Q: The target is a DUF493 family protein from a Lentisphaerota bacterium: MKIERQSEAYPAVHHIGIVVVRGFAGRGEVVDILAEHEVTEPLHDGQRSCRGTYETLRVSVRVTTREQLEALDTRLRAVEGVKLLL

The starting minibinder is: GVYSVNPLFEAGDDIALLLIRERDNTIEIRAVRLDDLEEVIEAVELSPGERARIPVDGLIIDVEALENSVRIDVREA

Predicted structure:
């Protein structure tokens, strides 16, 4: 996930892509984490590629501080099966 | 074909595009290897209506940014 250091203005909407392993079992954990945040575009599946090596999820969140964004990033990365945040 | 902005599109056996929607309605497209999604081979940023060609690993990947989607056409070079 792209987190700009000192120049970013808050509050800000971040469009988050979540790349997860095939057969990802952590959707409930992701939903629970997101329930603490202002979701502006709901969590939903990305369009499936024909090869399906990974699965993708999308969500958009309004964050009020850089610290909130960094905490969200850390918590999402900690879910087993999350490979990359974009 | 036309794809919604997904985080990942598999362009070949070893190559993926990461499709990233920015806050200012631009789309960043990163060409990466499927086995190392953090190693960026090439990246472009496109506003709606803009196009780019990404040659990588014997592929030619033509991309066009649309409003909330991307047109992607892949062929061998």
């Amino acid at each position: 996930m792209k987190i700009e250091r000192q120049s970013e203005a808050y509050p800000a909407v971040h469009h988050i892509g979540i790349v997860v392993v095939r057969g990802f079992a952590g959707r409930g954990e992701v939903v629970d984490i997101l329930a603490e945040h202002e979701v502006t575009e709901p969590l939903h599946d990305g369009q499936r590629s024909c090869r399906g090596t990974y699965e993708t999820l999308r969500v958009s969140v309004r964050v009020t501080t850089r610290e909130q964004l960094e905490a969200l990033d850390t918590r999402l990365r900690a879910v087993e099966g999350v490979k990359l945040l974009l | 074909g036309v794809y919604s902005v997904n985080p990942l599109f598999e362009a070949g056996d070893d190559i993926a595009l990461l499709l990233i929607r920015e806050r200012d309605n631009t789309i960043e497209i990163r060409a990466v290897r499927l086995d190392d999604l953090e190693e960026v081979i090439e990246a472009v940023e496109l506003s709606p209506g803009e196009r780019a060609r990404i040659p990588v690993d014997g592929l030619i990947i033509d991309v066009e940014a649309l409003e909330n989607s991307v047109r992607i056409d892949v062929r061998e070079a």

A: Every structure and outcome here is a computed prediction, not a laboratory measurement.

Q: Would E10K, R21E and L34R disrupt binding to the target?

A: Yes, predicted binding is severely disrupted, and the variant has no reliable placement. Originally, binder Glu10 hydrogen-bonds to target Ser49 and Thr53, binder Arg21 to target His15, and binder Leu34 lies against target Tyr54. Lysine at position 10 may repel nearby target Arg51, though any of the mutations could be responsible.

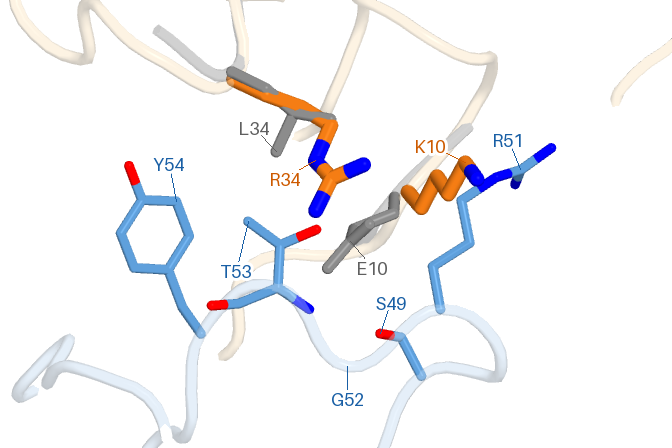
E10K and L34R overlaid on the earlier pose near target Ser49, Arg51, Thr53 and Tyr54, with old side chains gray, new ones orange and target residues blue. Only one of the repeated predictions is pictured each time, with dashes for its possible hydrogen bonds; some don't hold up in repeat predictions, and the text doesn't count them.

Q: Which way do D13W, L18Y and R23N shift affinity?

A: Sharply downward, by prediction, with no dependable pose. The mutations remove the charges behind salt bridges from binder Asp13 to target Arg51 and from binder Arg23 to target Glu8. They also put a bulky, partly polar ring where binder Leu18 meets target Leu84 and Leu86.

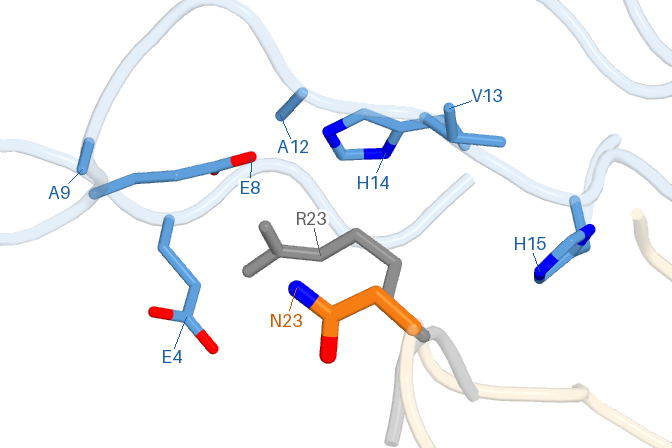
R23N overlaid on the earlier pose near target Glu4, Glu8 and His15.

Q: Do S4E and I20F leave affinity intact?

A: No, predicted affinity drops. Binder Ser4 hydrogen-bonds to target Gln47, which the glutamate only grazes. Binder Phe20 keeps the isoleucine's contact with target Leu86 and reaches target Lys2, but binder Arg30 now sits near that like charge. The lost bonds or the repulsion could explain the drop.

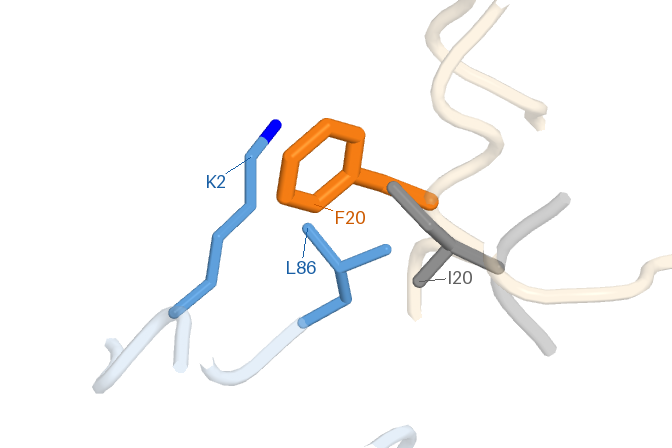
I20F beside target Lys2 and Leu86.

Q: Would P7G, R23P and L34H be a step backward?

A: No, a predicted step forward, and all three carry into the current lead. Binder His34 keeps the leucine's backbone hydrogen bond and packing with target Tyr54, and adds packing and a hydrogen bond with target Thr53. Binder Pro23 gives up the salt bridge to target Glu8 and rests against target Lys2 and Glu4. Position 7 stays marginal, while binder Tyr3 loosens from target Gln47 and binder Arg21 leaves target His15. Histidine's polar ring plausibly suits the threonine, but its share of the gain is unknown.

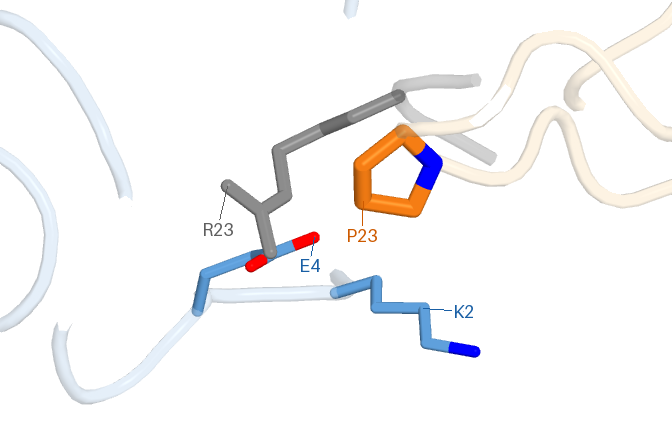
R23P beside target Lys2 and Glu4, with the old binder overlaid on the new pose.

Q: Does the variant with Y3S and E10T hold the target more tightly?

A: Seemingly not; its predicted grip loosens greatly, and its position is uncertain. Binder Tyr3 only brushes target Gln47, so suspicion falls on binder Glu10. Threonine is probably too short to reproduce its hydrogen bonds to target Ser49, Gly52 and Thr53.

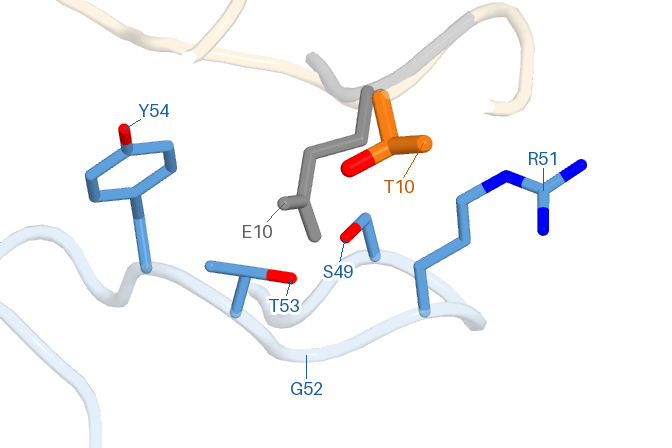
E10T overlaid on the earlier pose near target Ser49, Arg51 and Thr53.

Q: Are S4G and L8A an improvement over the current lead?

A: No, a large predicted step backward. Binder Gly4 keeps a backbone bond to target Gln47 but loses the serine's side-chain bond and the backbone link to target Arg58. Binder Ala8 still meets target Val19 and Tyr54, presumably filling less space than leucine. Amid other shifts, binder Asn6 lets go of target His15, and binder His34 of target Thr53.

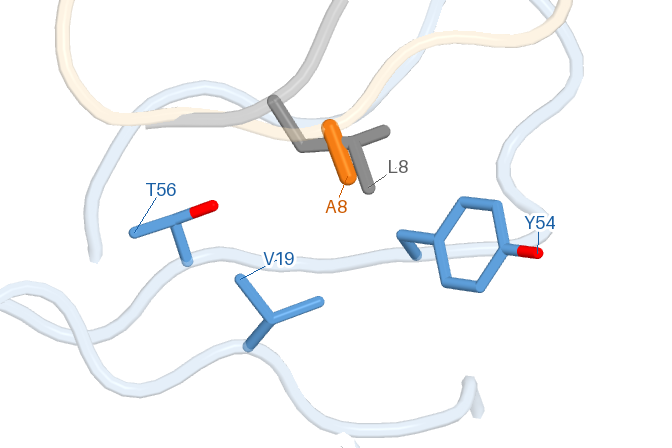
L8A beside target Val19, Tyr54 and Thr56.

Q: Would G12A and L18Y disrupt binding?

A: Yes, heavily in the prediction, which finds no trustworthy arrangement. Binder Gly12 skims target Arg51 from a loop that may need its flexibility, and binder Leu18 contacts target Leu84. Tyrosine at 18 recurs in a failure, suggesting a poor fit to that nonpolar surface, although it is not isolated.

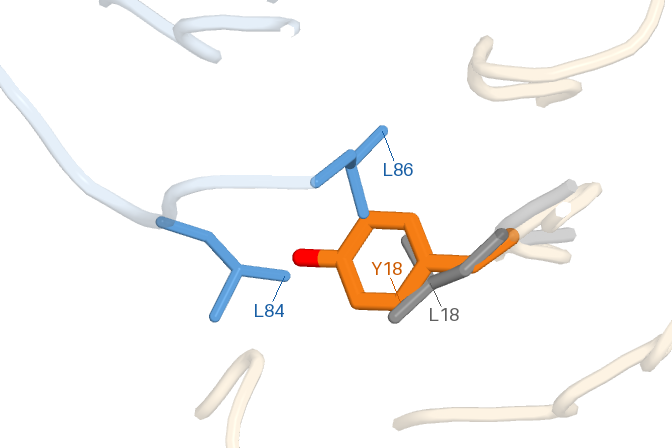
L18Y beside target Leu84 and Leu86.

Q: In which direction do E10A and L37F move affinity?

A: Predicted affinity falls steeply, and no convincing complex forms. Alanine cannot make binder Glu10's side-chain hydrogen bonds to the target loop around Thr53. Phenylalanine may also crowd the space binder Leu37 occupies against target Tyr54 and Leu84.

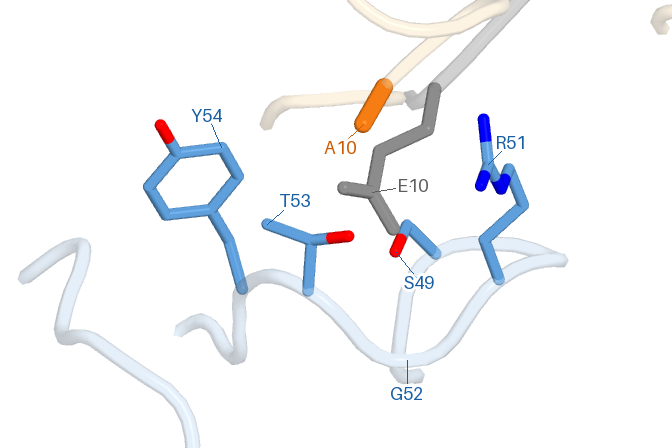
E10A beside target Ser49, Arg51 and Thr53.

Q: Does affinity survive V2T, Y3F and N6H?

A: No, computed affinity drops a long way. Binder Thr2 retains the backbone bond to target Gln47, and binder Phe3 lies closer against that residue. Binder His6 keeps its contacts with target Arg58 and Leu86, but only leans on target His15, whose backbone the asparagine hydrogen-bonds. Losing that bond may matter, as may binder Glu10's lost packing against target Thr53.

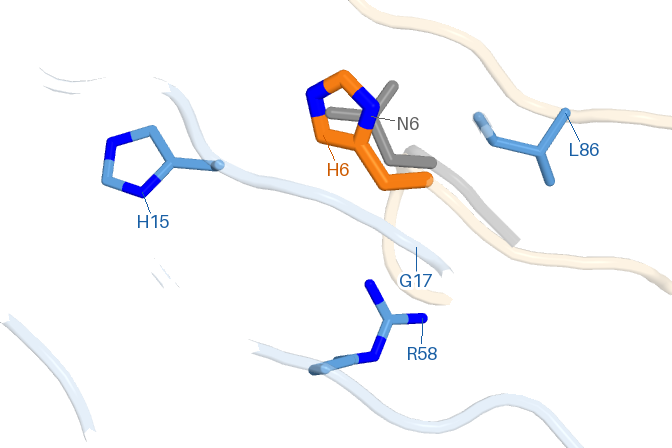
N6H among target His15, Arg58 and Leu86.

Q: Would Y3W and E10D set the binder back?

A: Yes, predicted binding worsens greatly, leaving the pose unresolved. Aspartate keeps binder Glu10's charge but is one carbon shorter, which suggests that reaching target Ser49 and Thr53 matters too. Tryptophan's bulk, where binder Tyr3 hardly meets target Gln47, could also contribute.

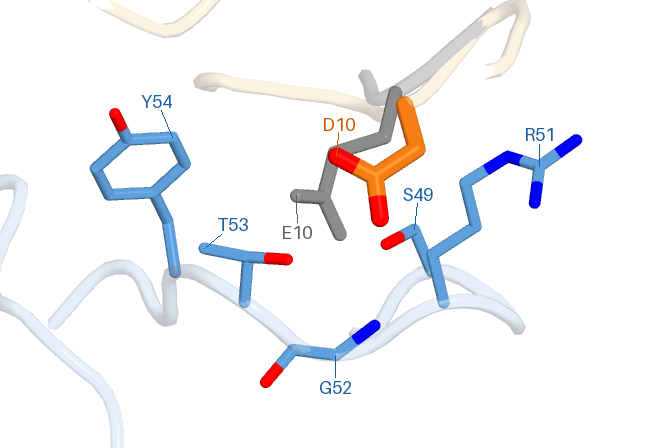
E10D overlaid on the earlier pose near target Ser49, Arg51 and Thr53.

Q: Do V2F, E28H and L37Q tighten the hold?

A: Seemingly not; the modelled grip is far looser, with no settled placement. Binder Val2 bonds to target Gln47 through its backbone, and binder Glu28 only skirts target Lys2. The clearest mismatch may be polar glutamine replacing binder Leu37 against target Tyr54 and Leu84.

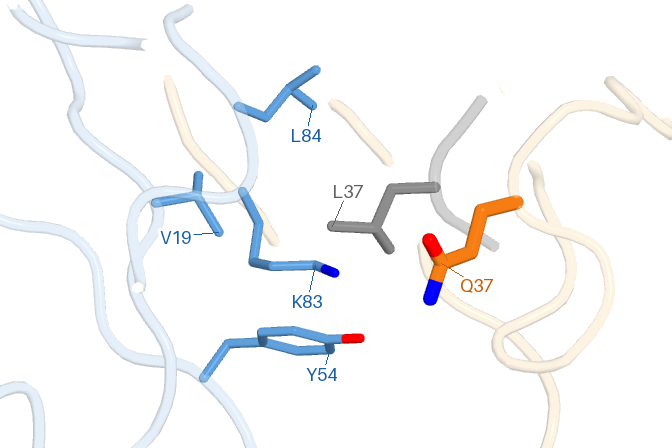
L37Q overlaid on the earlier pose near target Tyr54 and Leu84.

Q: Do V5M, N6Q and L8M improve on the current lead?

A: No, they are predicted to be much worse, and the docking is unreliable. In the lead, binder Val5 and Asn6 make backbone bonds to target Arg58, Asn6 also bonds to target His15, and binder Leu8 nestles against target Val19 and Tyr54. Each replacement is longer, which this close-fitting stretch may not accommodate.

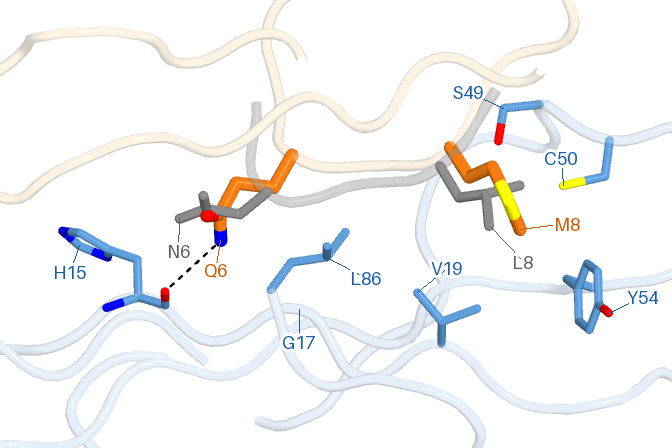
N6Q and L8M near target His15, Val19, Tyr54 and Leu86.

Q: Would S4Q, L18F and H34V disturb binding?

A: Yes, predicted binding weakens. Binder Gln4 keeps the backbone bonds but lacks the serine's side-chain bond to target Gln47. Binder Val34 loses the histidine's hydrogen bond to target Thr53 and its packing with target Tyr54. These losses seem to outweigh binder Phe18 reaching target Leu86 as well as Leu84, and a new bond from binder Glu10 to target Tyr54's backbone.

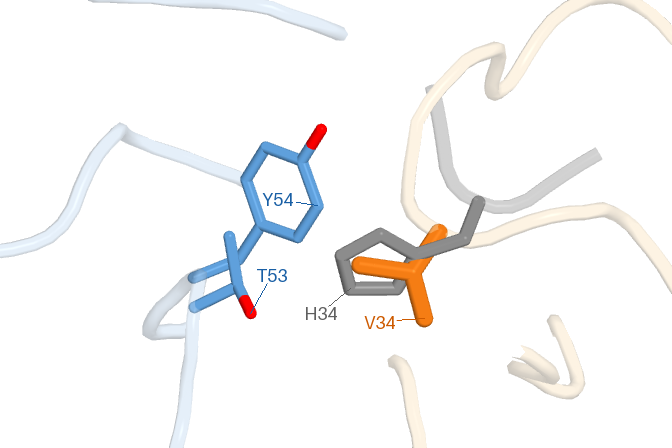
H34V beside target Thr53 and Tyr54.

Q: Where do L18K and L37R send affinity?

A: Far downward, by prediction, with no credible pose. Both binder leucines cover target Leu84, and Leu37 also meets target Tyr54. Burying positive charges on this greasy patch is probably costly.

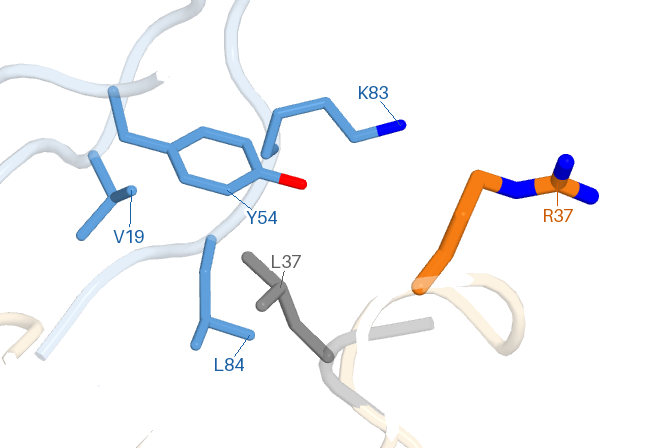
L37R overlaid on the earlier pose near target Tyr54, Lys83 and Leu84.

Q: Do S4E and I15V leave affinity unchanged?

A: No, predicted affinity increases, and both mutations join the current lead. Binder Glu4 gives up the serine's side-chain bond to target Gln47, keeps the backbone bonds, and forms a salt bridge with target Arg58. Binder position 15 has no lasting target contact either way, while binder Ile20 now meets target Lys2. The bridge is the likeliest explanation. It is absent from the earlier variant pairing S4E with I20F, so its formation seems to depend on the surrounding residues.

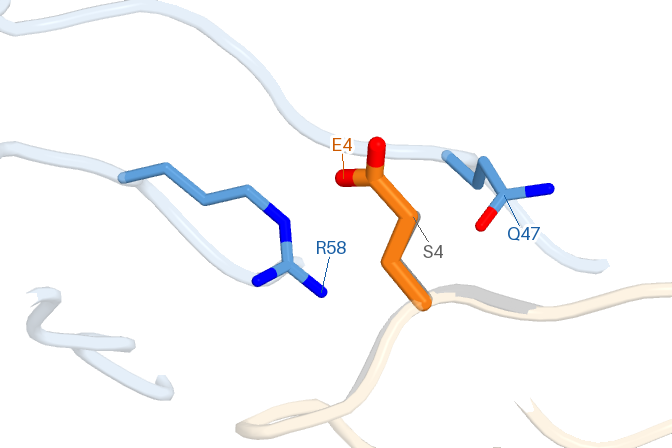
S4E beside target Gln47 and Arg58.

Q: Would I20P, R30Y and E42D be a step backward?

A: Yes, a large one in the prediction. Binder Ile20 rests against target Lys2 and Leu86, whereas proline makes only glancing contact and may distort the strand. Binder Tyr30 removes a like charge near target Lys2, yet binder Glu22 loses its salt bridge to that lysine. Binder position 42 stays off the interface.

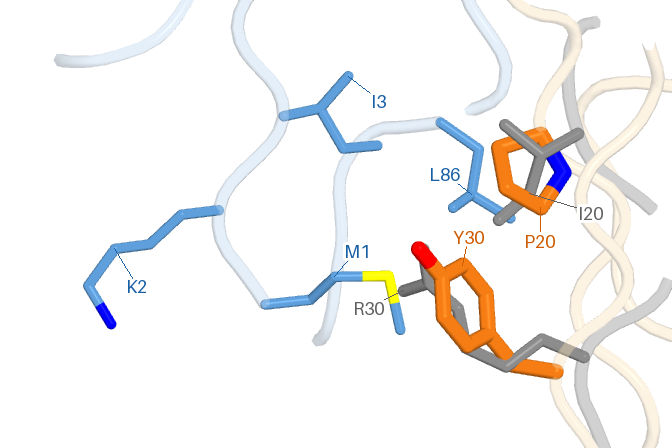
I20P and R30Y near target Lys2, Ile3 and Leu86.

Q: Does the variant with R30Y and E38D grip more tightly?

A: Seemingly not; its predicted grip is much weaker. Neither new residue steadily contacts the target, but binder Ile20 and Glu22 both lose target Lys2. The Glu22 bridge disappears in both R30Y variants, so binder Arg30 may help organize this corner despite its apparently unfavorable charge.

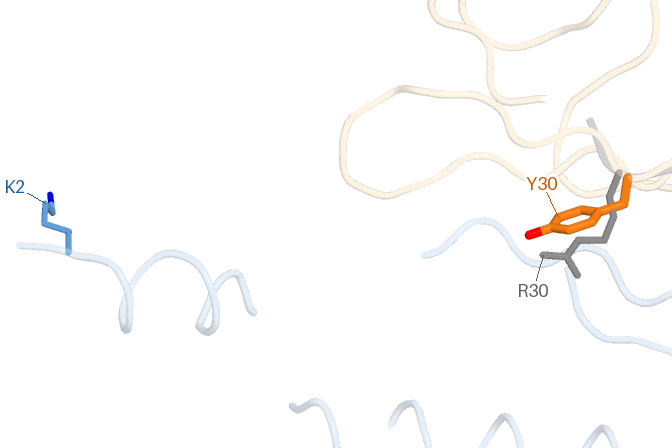
R30Y near target Lys2.

Q: Are G12S and S69A better than the current lead?

A: No, they are predicted to be on par, and neither is kept. Binder Ser12 loses the glycine's backbone bond to target Arg51, perhaps offset by a new bond from binder Glu10 to target Tyr54's backbone. Binder position 69 makes no persistent target contact.

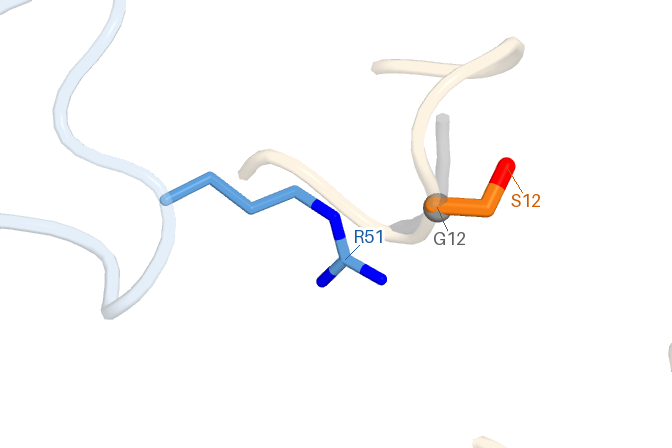
G12S beside target Arg51.

Q: Would L8F, R21Q and R30V disrupt binding?

A: Yes, predicted binding suffers badly, with no well-defined pose. Phenylalanine may overfill binder Leu8's site against target Val19 and Tyr54. Binder Arg21 only grazes target Lys2, but replacing binder Arg30 could again unsettle the contacts around that lysine.

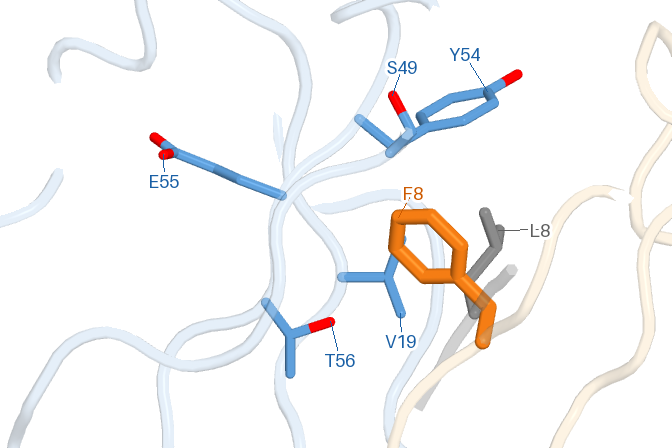
L8F near target Val19, Tyr54 and Thr56.

Q: Which design is best overall?

A: The lead carrying S4E, P7G, I15V, R23P and L34H, which is predicted to bind far better than the start through a confidently modelled interface.

Its sequence is: GVYEVNGLFEAGDDVALLLIREPDNTIEIRAVRHDDLEEVIEAVELSPGERARIPVDGLIIDVEALENSVRIDVREA

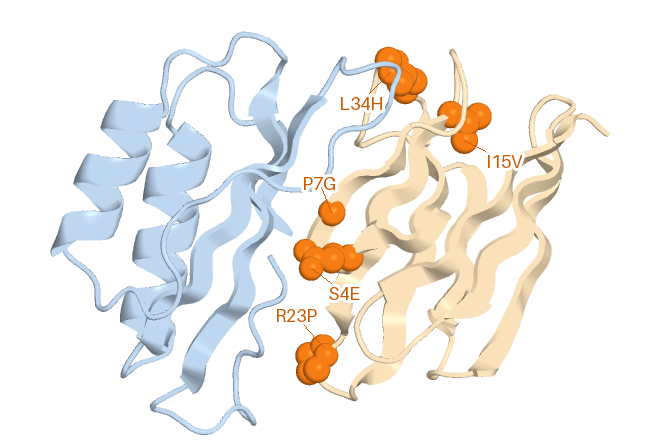
The final complex, with the target pale blue, the binder pale orange and side chains that differ from the start as orange spheres.

Q: What does this target want from a binder?

A: Mutations always come in groups here, so single-position preferences are inferences. The predictions favor backbone hydrogen bonds from binder positions 2, 4, 5 and 6 to target Gln47 and Arg58, supported by Glu4's salt bridge to Arg58 and Asn6's bond to target His15.

They favor leucines at binder positions 8, 18 and 37 and isoleucine at 20, covering target Val19, Tyr54, Leu84 and Leu86. Among polar residues, they favor a full-length glutamate at 10 for the target loop from Ser49 to Thr53, aspartate at 13 for target Arg51, and histidine at 34 for target Thr53 and Tyr54. Target Lys2 pairs with binder Glu22 and Glu28, with Pro23 nearby.

The predictions argue against shortening or reversing the charge of binder Glu10, resizing the leucines or making them polar, putting proline at 20, and removing binder Arg30 merely because it lies near a like charge.